# Fitting a helical minibinder to an acetolactate synthase small subunit

The chemical problem at this site is a mixed surface: nonpolar side chains lie among arginines, amides and exposed backbone, spread over a helix, its flanking loops and a strand. A binder must cover the nonpolar parts without leaving polar groups buried and unpaired. The target is the acetolactate synthase small subunit of a Candidatus Saccharibacteria bacterium, possibly a single domain of it, and the binder is a 66-residue helical miniprotein. All structures and binding outcomes here are computed, and none has been tested by experiment.

Target sequence: MKREGDHTYTLTLHVWNRPGVLVRCAQVFNRRSHNIESLHVTASGDEDISIMTITAFGKPAKMHQIVMQLQKIIDVKSVAEHQEA

Starting binder sequence: SSNNIFALILAKALEAASSKAARIKFAKQLISDLEEFMRNDPDLSEEDRKNFEEAKKMLEEFLASQ

Initially, the binder's first helix runs past the target's Ala26, Asn30 and Ile36, its second faces Pro19 through Arg24, and its third reaches Gln27 and Arg31. Each design makes one change to the running best, at first the starting binder, and is compared with it.

## 1. Position 9, first helix

With tyrosine in place of Ile9, the binder is predicted to bind far worse. Isoleucine rests against the target's Ala26, Phe29 and Ile36, whereas the variant cannot be placed reliably. A bulky ring with a hydroxyl probably fits this nonpolar patch poorly. Ile9 stays.

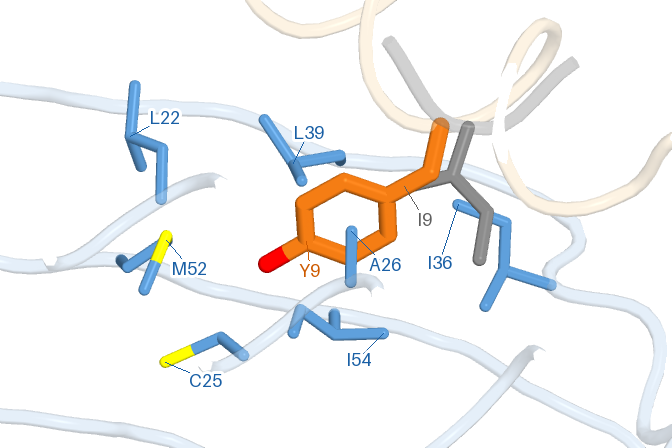
Tyrosine (orange) in place of Ile9 (gray), with target residues in blue, including Leu22, Ala26, Ile36 and Leu39. Each close-up shows one of several predicted models, with close polar atoms joined by dashes; the text goes by what most predictions agree on, which may be fewer bonds.

## 2. Position 6, first helix

Glutamate in place of Phe6 is computed to be strongly unfavorable. The phenyl ring lies along the target's Val23, Ala26, Gln27 and Asn30, with a backbone hydrogen bond also linking the residue to Asn30. The variant has no dependable binding geometry, plausibly because a charge replaces a broad nonpolar surface. Phe6 is retained.

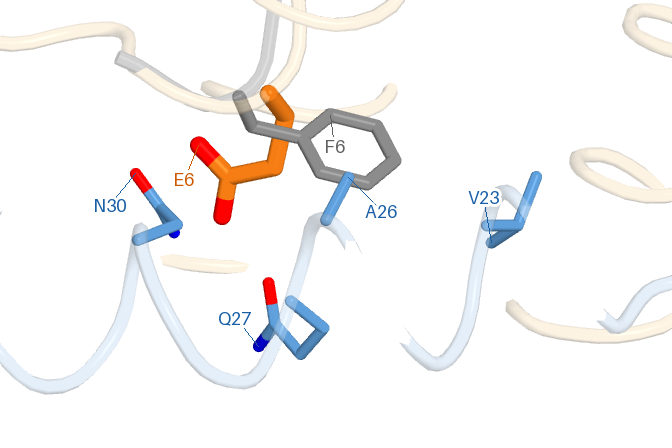
Glutamate in place of Phe6, overlaid on the earlier pose beside the target's Val23, Ala26, Gln27 and Asn30.

## 3. Position 13, first helix

The design with tryptophan in place of Ala13 is predicted to bind worse. Alanine only grazes the target's Leu22 and Leu39; tryptophan reaches Leu22, Val41 and Ser50. The binder shifts, however, and its Ile5 leaves the target's His34 and Asn35 while its Ile9 trades Ile36 for Leu39. The indole seems to fit only by displacing the helix, and the change is dropped.

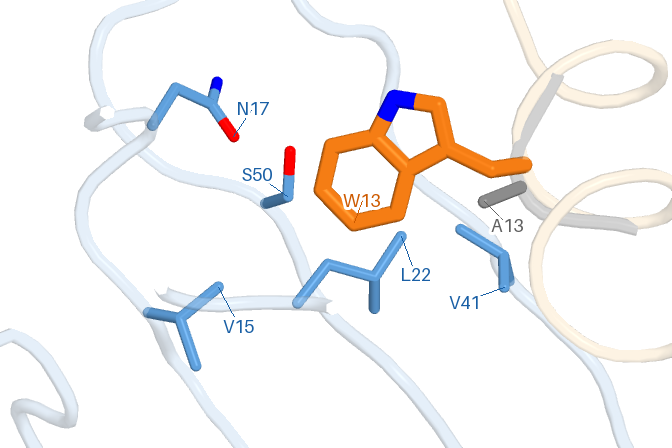
Tryptophan in place of Ala13 near the target's Leu22, Val41 and Ser50, with the old binder overlaid on the new pose.

## 4. Position 48, third helix

Alanine in place of Asp48 yields a design predicted to bind much worse. Aspartate forms a hydrogen bond to the target's Gln27 and a salt bridge with Arg31. A methyl group can supply neither, which may explain why no convincing complex emerges. Asp48 remains.

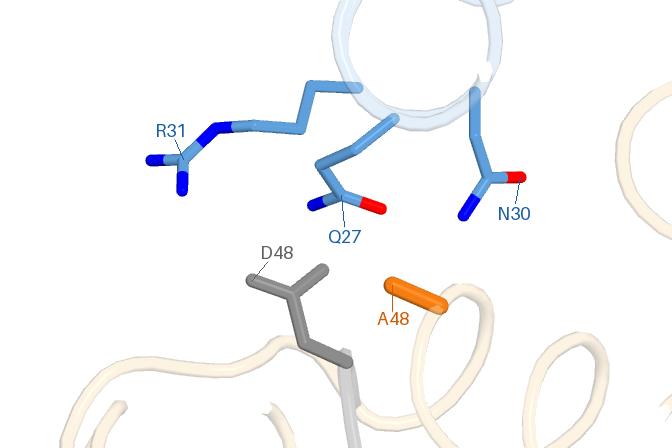
Alanine in place of Asp48, with the target's Gln27, Asn30 and Arg31.

## 5. Position 33, second helix

Glutamine in place of Asp33 is computed to be unfavorable. Both residues touch the target's Pro19 and Gly20, but glutamine lacks aspartate's hydrogen bond to the Gly20 backbone, and the binder's Ala16 loses the target's His40. The longer side chain may sit awkwardly against this loop. The running best is unchanged.

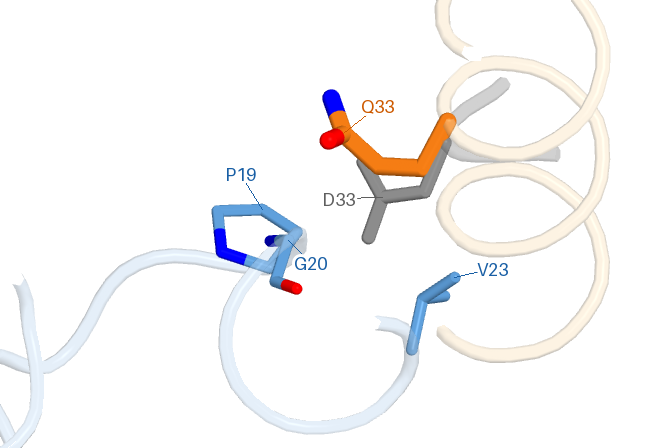
Glutamine in place of Asp33, with the target's Pro19, Gly20 and Val23.

## 6. Position 5, first helix

With phenylalanine in place of Ile5, the binder is predicted to bind better. Isoleucine touches the target's Asn30, Ser33, His34 and Asn35; phenylalanine keeps the Ser33–Asn35 contacts and makes a backbone hydrogen bond to Asn30. Elsewhere, the binder's Ala13 gains the target's Leu39, and its Phe37 gains Gly20. A flat ring may cover the loop more closely and help seat the binder. This becomes the running best.

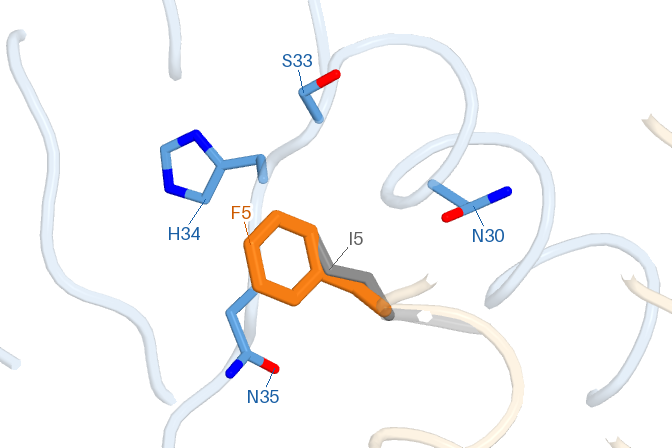
Phenylalanine in place of Ile5, with the target's Asn30, Ser33, His34 and Asn35.

## 7. Position 48, third helix

Glutamate in place of Asp48 is computed to be highly unfavorable. In the running best, aspartate holds only the salt bridge with the target's Arg31. Glutamate keeps it and adds a hydrogen bond to Gln27, while the binder's Phe37 loses the target's Gly20. These contacts hardly explain so large a penalty, though length may matter as well as charge. Aspartate is kept.

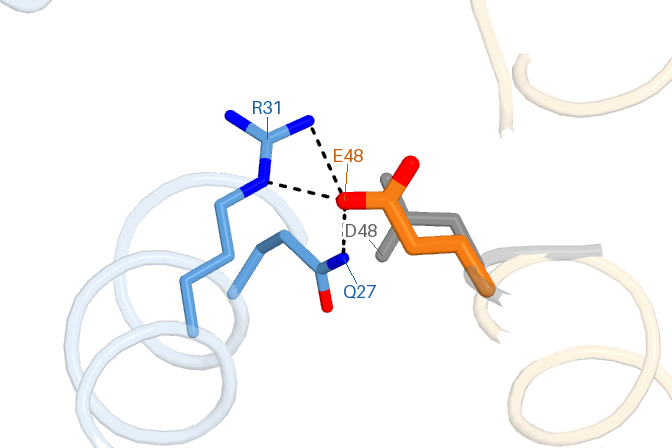
Glutamate in place of Asp48, with the target's Gln27 and Arg31.

## 8. Position 17, after the first helix

The design with glutamine in place of Ala17 is predicted to bind better. Neither residue makes lasting contact with the target, so the interface offers no explanation; a polar side chain may simply suit this binder loop. Gln17 joins Phe5 in the running best.

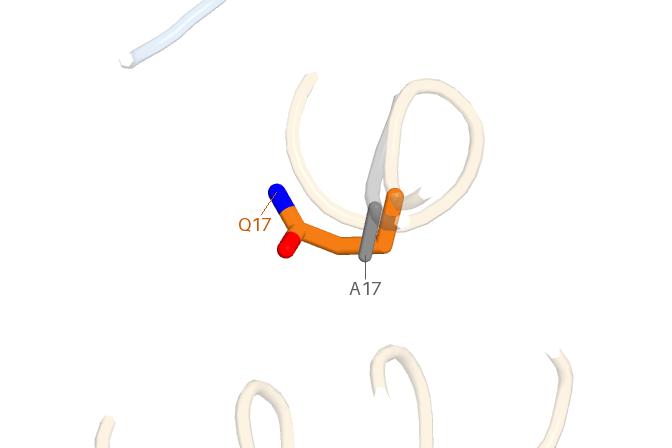
Glutamine in place of Ala17, with no target residue near enough to draw.

## 9. Position 46, third helix

Proline in place of Glu46 is computed to be roughly neutral. Neither side chain engages the target, although the binder's Leu10 picks up the target's Leu22. Proline is often tolerated near the start of a helix, which may apply here. The change is not carried forward.

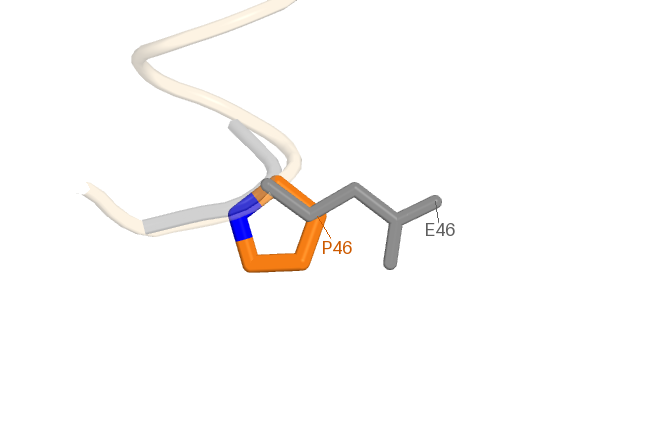
Proline in place of Glu46, with no target residue within drawing range.

## 10. Position 9, first helix

With valine in place of Ile9, the binder is predicted to bind far worse. The shorter side chain keeps the target's Ala26 and Ile36 but no longer reaches Phe29. Some contacts form elsewhere, yet the binder's Lys12 loses a hydrogen bond to the target's Ile36 backbone, and its Ala13 and Phe52 lose Leu39 and Val23, respectively. Together with the tyrosine result, this suggests a patch closely matched to isoleucine, which stays.

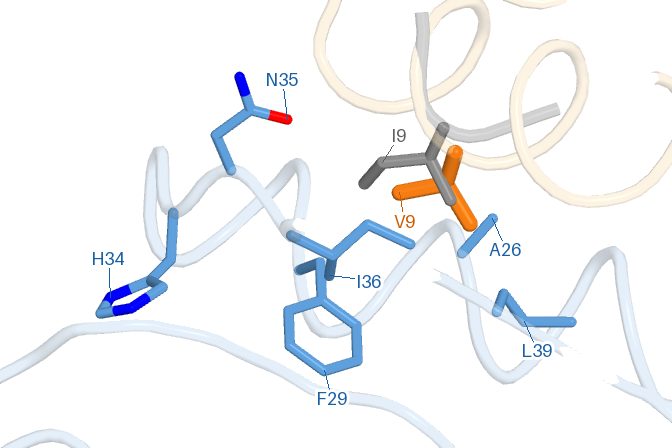
Valine in place of Ile9, with target residues including Ala26, Phe29 and Ile36.

## 11. Position 8, first helix

Arginine in place of Leu8 is computed to be very unfavorable. Either residue merely brushes the target's Asn35, so the effect appears indirect. The binder's Phe5 loses the target's His34, its Lys12 loses the hydrogen bond to Ile36, and its Phe52 loses Val23. The long, charged side chain may disturb how the first helix sits. Leu8 is retained.

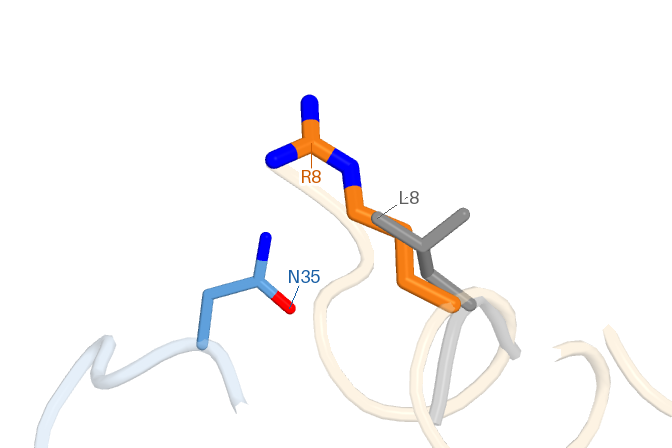
Arginine in place of Leu8, beside the target's Asn35.

## 12. Position 33, second helix

The design with alanine in place of Asp33 is predicted to bind about equally well. The hydrogen bond to the target's Gly20 disappears, leaving glancing contact with Pro19, Gly20 and Val23. Perhaps in compensation, the binder's Leu10 and Ala13 reach the target's Leu22 and its Gln29 reaches Pro19, though Ala13 loses Leu39. The bond thus seems dispensable, pointing to length as glutamine's likelier problem. The running best keeps Asp33.

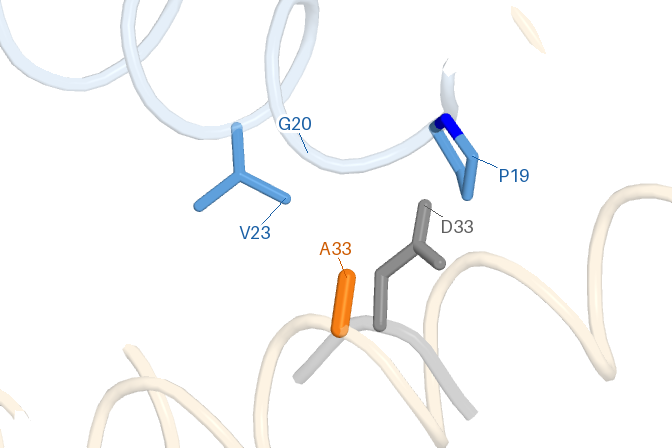
Alanine in place of Asp33, with the target's Pro19, Gly20 and Val23.

## 13. Position 10, first helix

Proline in place of Leu10 gives a design predicted to bind much worse. In the running best, leucine touches the target's Leu22 and Ala26 only lightly, yet the variant's placement becomes uncertain. Proline lacks a backbone amide hydrogen and probably distorts the middle of this helix. The change is discarded.

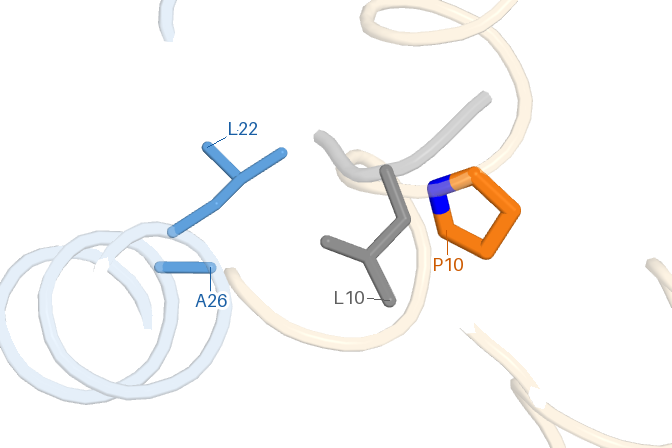
Proline in place of Leu10, overlaid on the earlier pose near the target's Leu22 and Ala26.

## 14. Position 37, second helix

Tyrosine in place of Phe37 is computed to be strongly unfavorable. The ring keeps the target's Val23 and Arg24 but loses Gly20. The binder's Phe5 also loses the target's His34, while its Asp48 regains the hydrogen bond to Gln27. The added hydroxyl may be poorly accommodated, although the contacts do not show how. Phe37 stays.

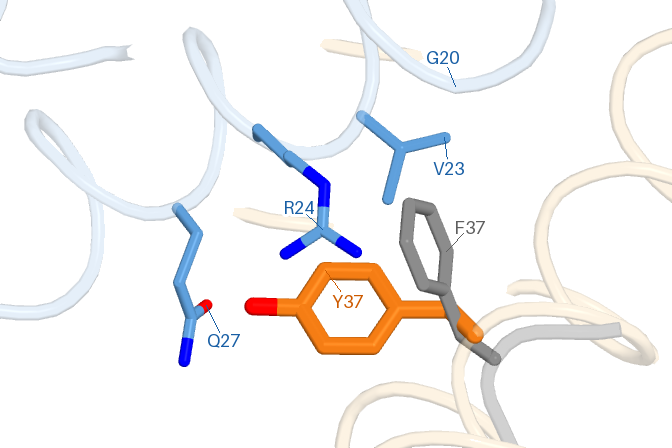
Tyrosine in place of Phe37, with the target's Gly20, Val23, Arg24 and Gln27.

## 15. Position 26, second helix

With methionine in place of Phe26, the binder is predicted to bind better. Both side chains touch the target's Leu22, but the binder's Ala13 and Leu30 now reach it too. Flexible methionine plausibly lets its neighbors close around this leucine where a rigid ring does not. Met26 enters the running best.

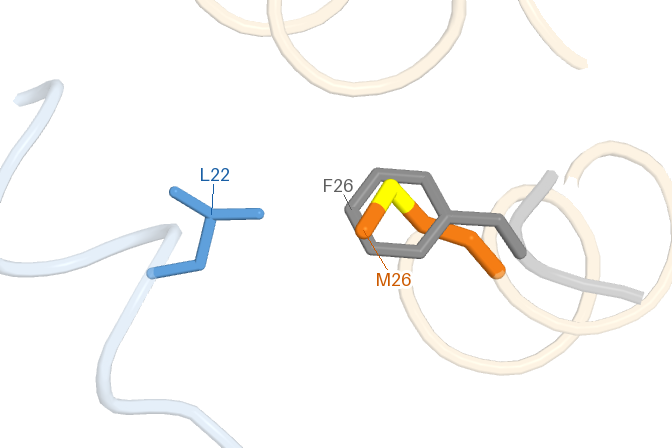
Methionine in place of Phe26, beside the target's Leu22.

## 16. Position 37, second helix

Tryptophan in place of Phe37 is computed to make little difference. It keeps the target's Val23 and Arg24 and exchanges Gly20 for Gln27. The binder's Leu10 and Asp33 gain the target's Val23, while its Phe52 loses Val23, its Met26 loses Leu22 and its Asp41 loses a salt bridge with Arg24. Gains and losses appear to balance, so neither bulk nor losing Gly20 alone explains the tyrosine result. The change is not adopted.

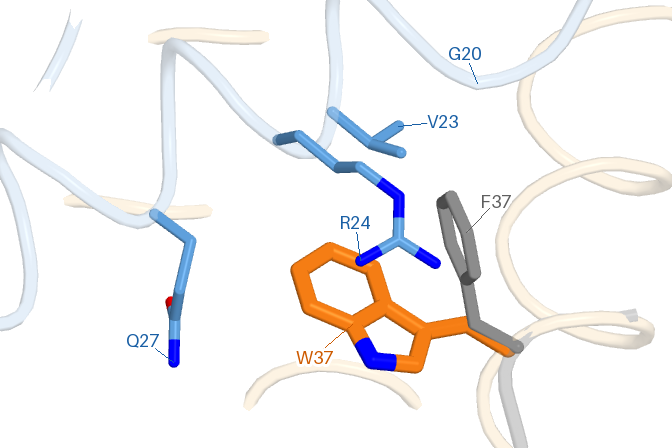
Tryptophan in place of Phe37, with the target's Gly20, Val23, Arg24 and Gln27.

## What the target asks of a binder

The best design overall is design 15, which combines Phe5, Gln17 and Met26. It has a confidently modeled interface and is predicted to bind far better than the starting binder.

Final binder sequence: SSNNFFALILAKALEAQSSKAARIKMAKQLISDLEEFMRNDPDLSEEDRKNFEEAKKMLEEFLASQ

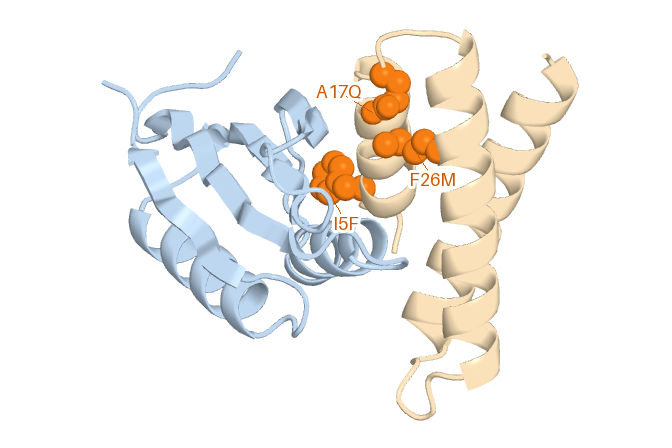
The final complex, with the target in pale blue, the binder in pale orange and the side chains that differ from the start as orange spheres.

The predictions favor an intact first helix carrying closely fitted nonpolar side chains. Phe5 covers the target's Ser33–Asn35 loop, Phe6 lies along its helix from Val23 to Asn30, and Ile9 spans its Ala26, Phe29 and Ile36. A small residue at binder position 13 and methionine at 26 suit the surface around the target's Leu22.

The modeled interface also favors phenylalanine or tryptophan at binder position 37, over the target's Val23 and Arg24, and specifically aspartate at 48, opposite Arg31. Position 33 accepts a short side chain, either aspartate or alanine, and glutamine is preferred to alanine at 17 despite making no steady contact.

The predictions argue against glutamate at binder position 6, arginine at 8, tyrosine or valine at 9, proline at 10, tryptophan at 13, glutamine at 33, tyrosine at 37, and alanine or glutamate at 48. Throughout, an added contact or hydrogen bond appears to matter less than a side chain that leaves the whole binder well seated.